# Tuning a minibinder against a GNAT acetyltransferase

The target is a GNAT family N-acetyltransferase from Pseudomonadota.

Target sequence: MHIALHDKSLEIRLTRAAQQALARRATPLVAEMELLFSCLLRKRVHFGEVLAQSTPVNDRLAVRFRPIMTRHCSVAEGGRTPPSDDFPIANPRPYVPSWLAIDYRRGEWVGTFGYVN

Starting minibinder: NPAIDDILHFIKHGHDPDEMNLEFELSEDDTQRAKLKREGNKLKVTISHKGETYYYTFYLDDKGRVIKYKRD

In silico complex, binder last:
Amino acid sequence: MHIALHDKSLEIRLTRAAQQALARRATPLVAEMELLFSCLLRKRVHFGEVLAQSTPVNDRLAVRFRPIMTRHCSVAEGGRTPPSDDFPIANPRPYVPSWLAIDYRRGEWVGTFGYVN
Amino acid sequence: NPAIDDILHFIKHGHDPDEMNLEFELSEDDTQRAKLKREGNKLKVTISHKGETYYYTFYLDDKGRVIKYKRD
Repeated sequence: MHIALHDKSLEIRLTRAAQQALARRATPLVAEMELLFSCLLRKRVHFGEVLAQSTPVNDRLAVRFRPIMTRHCSVAEGGRTPPSDDFPIANPRPYVPSWLAIDYRRGEWVGTFGYVN
Repeated sequence: NPAIDDILHFIKHGHDPDEMNLEFELSEDDTQRAKLKREGNKLKVTISHKGETYYYTFYLDDKGRVIKYKRD
């Protein structure tokens, strides 16, 4: 399925397990696609329930793209979740993901996102 | 390989490959790391994943665009 995010089409890919897990939820799931800028580029998907600044996909799922800056410059020193701030990008469109894949495994949400070339 | 696609994308949009180190958290326990090293018209890419290491050579044109790559 596809949605518009920051004027770009985002393809949402849900496994059968993810679809079934979403249907069982009492509250919408929010998938936050995080792109960290420092001396390295780091991406991850954080799952939560905070709808602020999110874009609805359907009744059970919303997404958010969050470019962030960390004060850590070393991957070897990086903790699990380093301190970070929002990073305003003058032209965010090249960084907005083209696709987001979501799975549900052993009681945990798993996500990755990427680009097309 | 998602790490390769990301590297190609960021180079295409003007990230300097000499300044690029990438980390791709696929899940809580599953992270890929890529290190890039420029060697003339080649870009040596080392991808580490689950204790395994993979080596790629990207070939660059005179404008710094990737014209092809191969797994070493």

Every structure and outcome here comes from computation, and none has been measured.

## 1. D5V/L8F/S27T

In the binder's first helix, Asp5 makes a backbone hydrogen bond to target Asn117, which Leu8 only grazes. Ser27, on the binder's first strand, rests against target Val110.

The candidate is predicted to bind more weakly, so the starting design remains the incumbent. No reliable binding arrangement emerges, and no single replacement can be blamed.

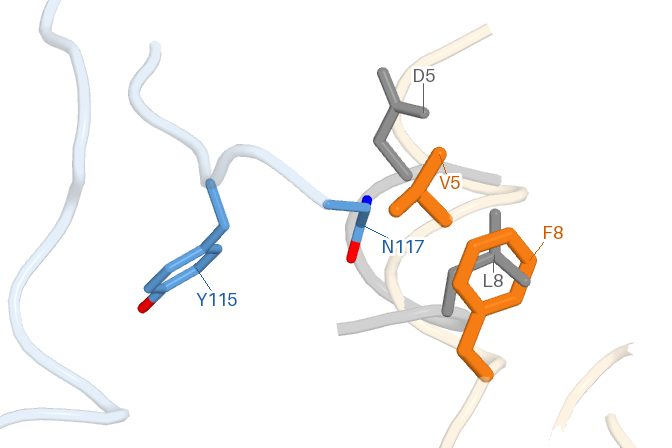
D5V and L8F overlaid on the incumbent's pose near target Tyr115 and Asn117, with old side chains gray, new ones orange and target residues blue. In every panel, a dashed line is a polar contact in that particular model; the discussion ignores those that don't recur across predictions.

## 2. F10Y

Binder Phe10, also in the first helix, nestles against target Leu41, Tyr95 and Tyr115.

Predicted binding is about the same, and Phe10 stays. Tyrosine keeps those contacts and adds a hydrogen bond to Tyr115, whose benefit may be offset by the cost of taking the hydroxyl out of water.

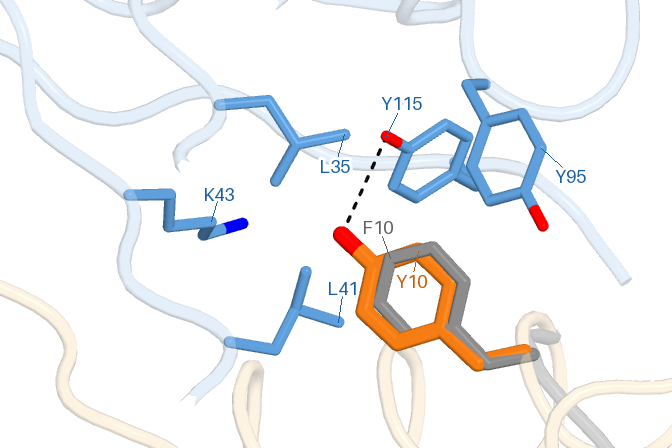
F10Y among target Leu35, Leu41, Tyr95 and Tyr115.

## 3. E19N/N21R/Y54E

Binder Glu19, in a loop, brushes target Cys39. Asn21, on the first strand, pairs its backbone with target Leu41, while Tyr54, on the binder's fourth strand, has no lasting target contact.

The trio is predicted to improve binding and becomes the incumbent. Arg21 preserves the backbone pairing and also lies against target Leu40, while Asn19 and Glu54 make no consistent contact. Arginine's long hydrocarbon stem may usefully cover the leucine, though its contribution is not isolated.

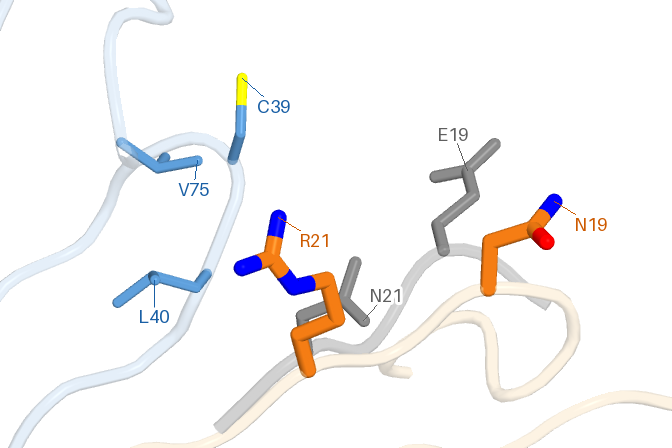
N21R and E19N beside target Cys39, Leu40 and Val75.

## 4. D6T

From the binder's first helix, Asp6 forms a salt bridge with target Lys43.

This replacement is predicted to impair binding severely and is dropped. The binder can no longer be placed with confidence. Threonine has no charge to offer the lysine, which suggests that the salt bridge anchors the helix.

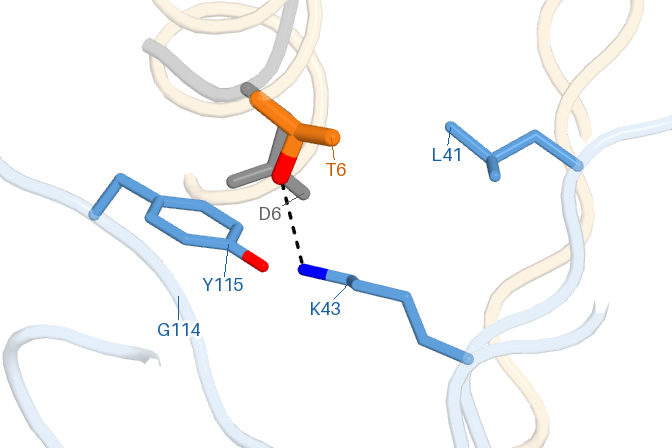
D6T near target Leu41, Lys43 and Tyr115.

## 5. E25Q

Binder Glu25, on the first strand, pairs backbone to backbone with target Lys43 and leans on target Arg44.

There is little predicted change, and the incumbent stands. Glutamine retains both contacts and hydrogen-bonds to the backbone of target Gly79, while binder Asp6 settles against Lys43. The charge at position 25 seems dispensable in this design.

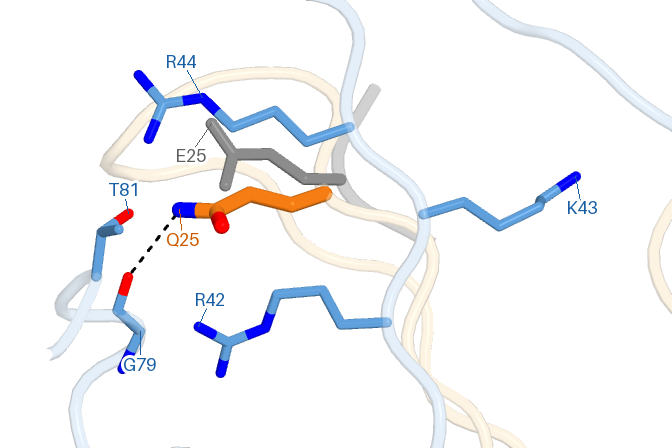
E25Q with target Lys43, Arg44 and Gly79.

## 6. D6A/L8V/E25D

Binder Asp6 supplies the salt bridge to target Lys43, Leu8 now rests on target Asn117, and Glu25 runs alongside target Lys43 and Arg44.

The result is predicted to bind far more weakly and is set aside, with no dependable docked structure. Given D6T, losing Asp6 could be enough, leaving the effects of the shorter Val8 and Asp25 unknown.

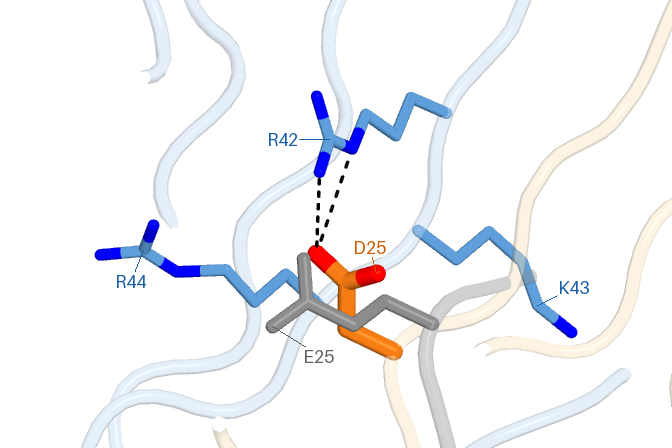
E25D alongside target Arg42, Lys43 and Arg44.

## 7. D6L/E25K/L26Q

Binder Asp6 and Glu25, both partners of target Lys43, change along with Leu26, a first-strand residue touching target Thr112.

Together they are predicted to impair binding greatly, and none is kept. The binding geometry becomes uncertain. Removing two negative charges and adding a positive one plausibly suits the target's basic Arg42, Lys43 and Arg44 poorly.

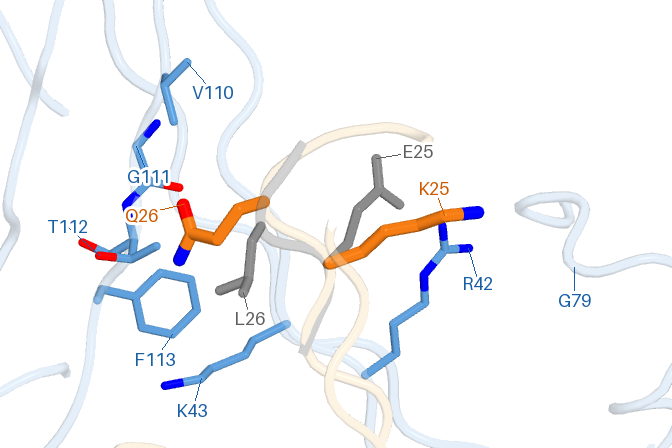
E25K and L26Q overlaid on the incumbent's pose near target Arg42, Lys43 and Thr112.

## 8. H9D/H15Y/E25W

Binder His9, in the first helix, contacts target Tyr115 and hydrogen-bonds to the backbone of target Pro94 and, through its own backbone, to Asn117. The binder's loop residue His15 meets target Phe37, Leu41 and Tyr95, hydrogen-bonding to the last. Binder Glu25 flanks target Lys43 and Arg44.

This candidate is predicted to bind much more weakly and is discarded. Without a trustworthy model of the complex, the cause is unclear. The larger rings might crowd the interface, or Asp9 might bring charge to a largely nonpolar spot.

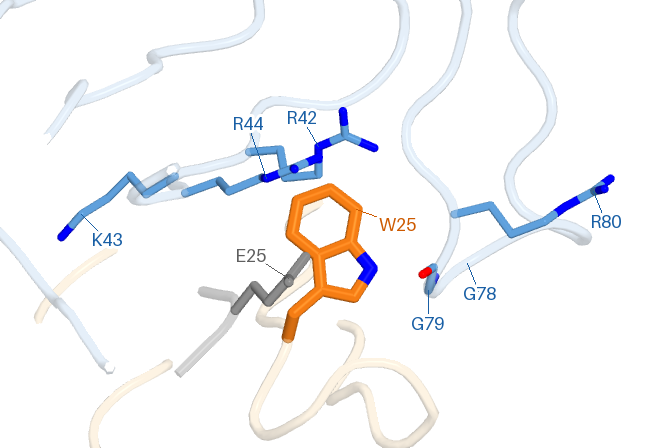
E25W near target Arg42, Lys43, Arg44 and Gly79.

## 9. I4V

Binder Ile4 sits in the first helix without consistently touching the target.

Predicted binding is essentially unchanged, so Ile4 remains. Valine makes no lasting contact either, and trimming one carbon here probably matters little.

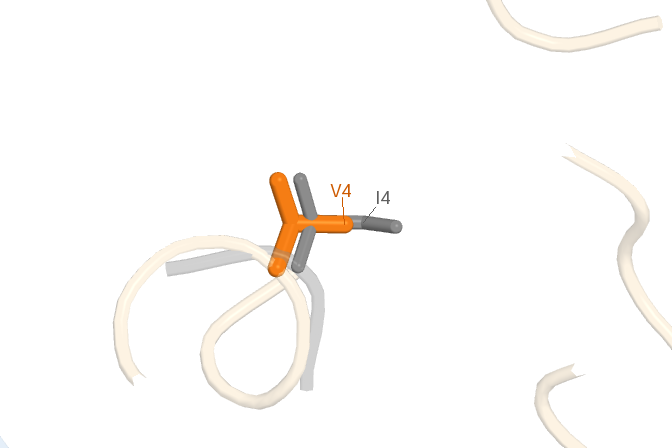
I4V, with no target residue near enough to draw.

## 10. D6L/L8F/L26A

Binder Asp6, Leu8 and Leu26 contact target Lys43, Asn117 and Thr112, respectively.

The combination is predicted to impair binding sharply, and the incumbent holds. No convincing placement is found. The missing Asp6 charge is again the leading suspect, though alanine also offers Thr112 less surface than leucine does.

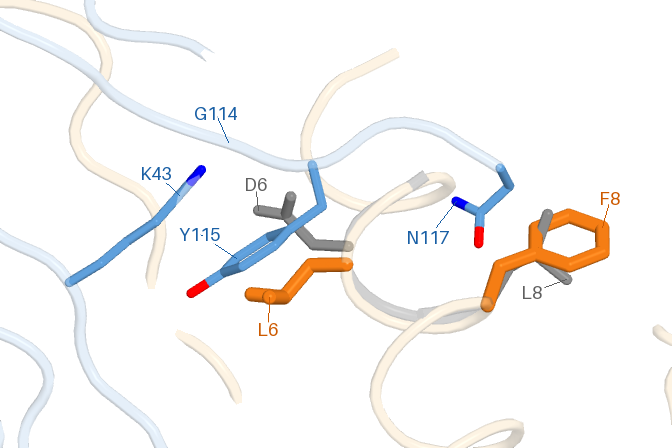
D6L and L8F overlaid on the incumbent's pose near target Lys43, Tyr115 and Asn117.

## 11. F24T

Phe24, on the binder's first strand, lies against target Lys43.

With threonine here, the design is predicted to bind far more tightly and becomes the incumbent. Thr24 still touches Lys43, and binder Asp6 gains contact with target Tyr115. A small, polar, strand-favoring residue may suit the surroundings of the salt bridge better than a bulky ring, letting the helix settle closer.

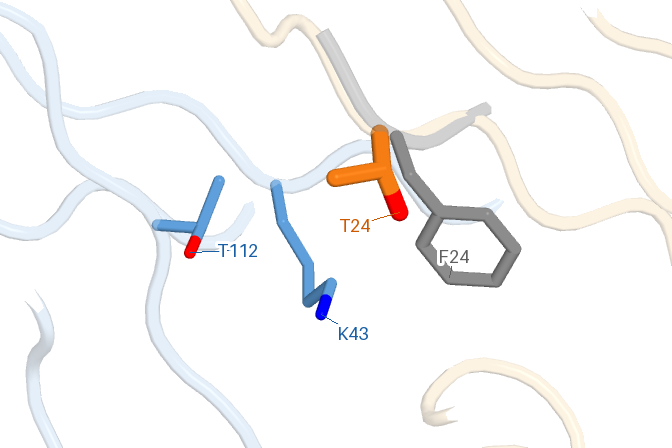
F24T beside target Lys43 and Thr112.

## 12. D5I/R21I/E28S

Binder Asp5 hydrogen-bonds through its backbone to target Asn117. Arg21 covers target Leu40 and pairs with Leu41, while the binder's loop residue Glu28 has no stable partner.

These replacements are predicted to impair binding and are not carried forward. Ile21 keeps arginine's contacts, and Ser28 skims target Glu108. Ile5 touches target Val116, but binder positions 5 and 9 both lose their backbone bonds to Asn117. A looser hold on the end of the target chain may explain the decline.

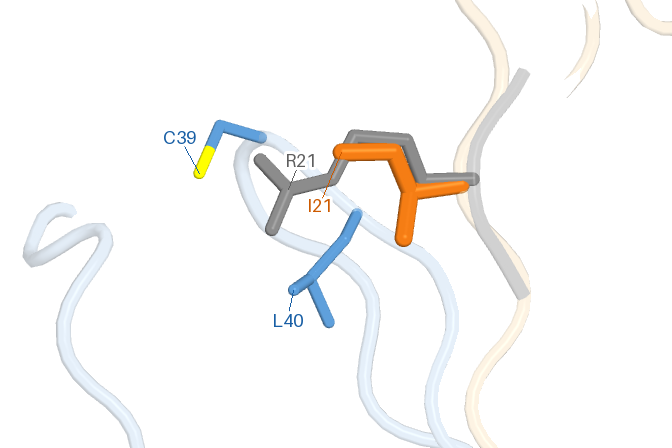
R21I next to target Cys39 and Leu40.

## 13. H9Q

Binder His9 links the first helix to target Pro94, Tyr115 and Asn117.

The candidate is predicted to bind about as tightly as the incumbent, which stays. Glutamine keeps the Pro94 hydrogen bond and the Tyr115 contact, perhaps enough to stand in for histidine. Its backbone bond to Asn117 disappears, as does a bond from binder Asp6 to the Tyr115 backbone.

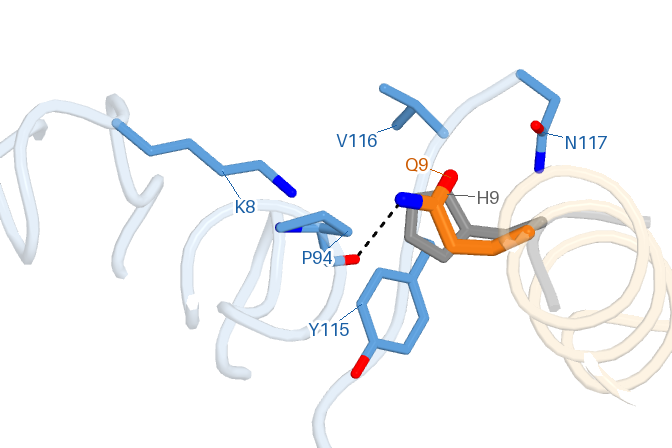
H9Q among target Pro94, Tyr115 and Asn117.

## 14. H9F

The same histidine, with its hydrogen bond to target Pro94, now gives way to a nonpolar ring.

Predicted binding holds level, and His9 is retained. Phe9 loses the Pro94 bond but rests against target Tyr95 and Tyr115 and keeps the backbone bond to Asn117. Binder Asp6, His13 and His15 lose their packing against target Tyr115, Pro94 and Leu41, respectively. The added aromatic contact may compensate.

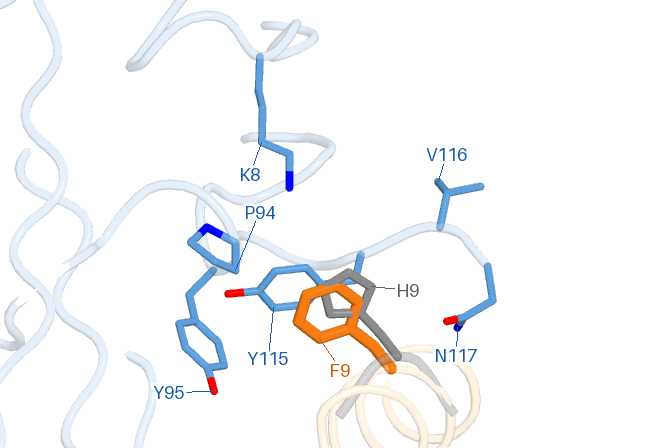
H9F among target Pro94, Tyr95 and Tyr115.

## 15. L8A/T24V/E25Q

Binder Leu8 touches target Asn117, and Thr24 touches target Lys43. In this incumbent, Glu25 adds a salt bridge with target Arg44 to its earlier contacts.

The candidate is predicted to bind far more weakly and is dropped. Ala8 hardly reaches Asn117, Val24 still meets Lys43, and Gln25 keeps the backbone pairing but loses the salt bridge. Binder Asp6 also loses its hold on target Tyr115, and Phe10 its contact with target Leu35. Valine resembles threonine in shape, so the hydroxyl may matter. However, L8A could contribute, as could E25Q, which was neutral when there was no Arg44 salt bridge to lose.

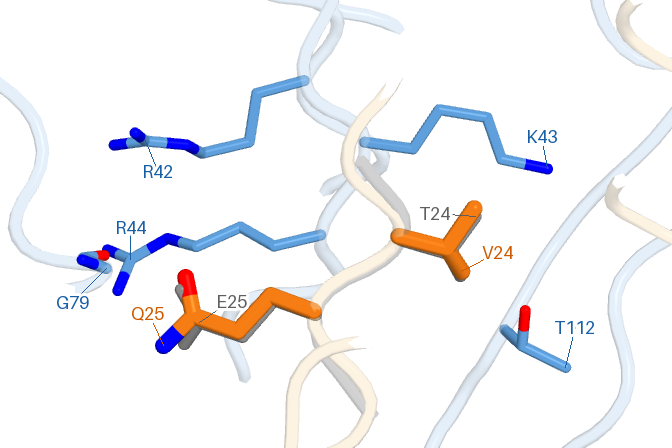
E25Q and T24V near target Lys43, Arg44 and Thr112.

## 16. D6N/L8H/L26H

Binder Asp6 sits against target Lys43 and Tyr115, forming a salt bridge with the former and a hydrogen bond to the latter's backbone. Binder Leu8 and Leu26 meet target Asn117 and Thr112.

This set is predicted to impair binding heavily and is not kept. His8 still contacts Asn117, but Asn6 and His26 only graze the target, and Thr24 trades its packing against Lys43 for a hydrogen bond. Asparagine is nearly aspartate without the charge, again hinting that charge matters, although the histidines may share the blame.

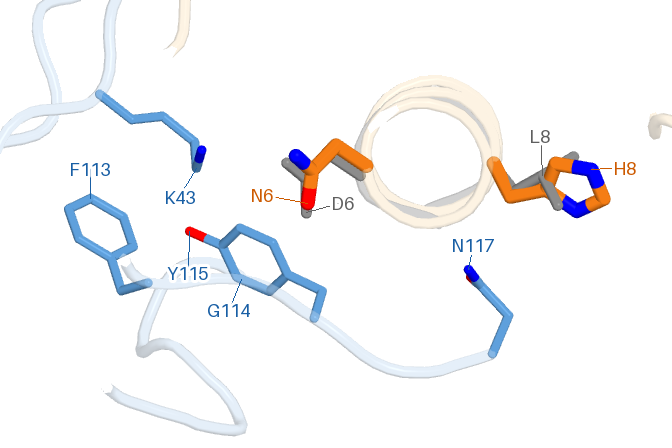
D6N and L8H near target Lys43, Tyr115 and Asn117.

## What this target wants

The best design is candidate 11, which carries E19N/N21R/F24T/Y54E. It has a confidently modelled interface and is predicted to bind far more tightly than the start.

Final sequence: NPAIDDILHFIKHGHDPDNMRLETELSEDDTQRAKLKREGNKLKVTISHKGETEYYTFYLDDKGRVIKYKRD

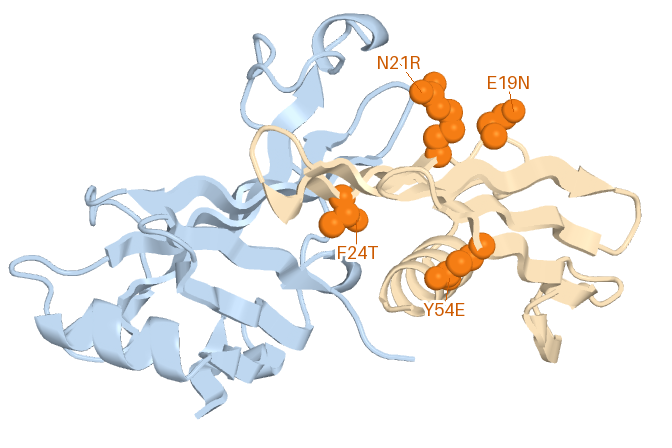
The final complex, with the target pale blue, the binder pale orange and side chains that differ from the start as orange spheres.

The predictions favor a binder that pairs a strand, residues 21 to 25, with the backbone of target Leu41 and Lys43. Along that strand, small polar threonine is strongly preferred over phenylalanine at position 24. Binder Arg21 covers target Leu40, though it arrived with two other replacements, and Glu25 complements target Arg44, though glutamine was tolerated in an earlier design.

On the binder's helix, the predictions favor Asp6 opposite target Lys43. Aromatic Phe10 and the loop's His15 cover the hydrophobic patch around target Leu41 and Tyr95. There is some freedom here, since binder position 10 accepts tyrosine, position 9 glutamine or phenylalanine, and position 4 valine.

Above all, the predictions argue against replacing Asp6, as every candidate that does so fares far worse. They also disfavor a return to the bulky ring at position 24 and, less certainly, changes that loosen the helix's hold on target Tyr115 and Asn117.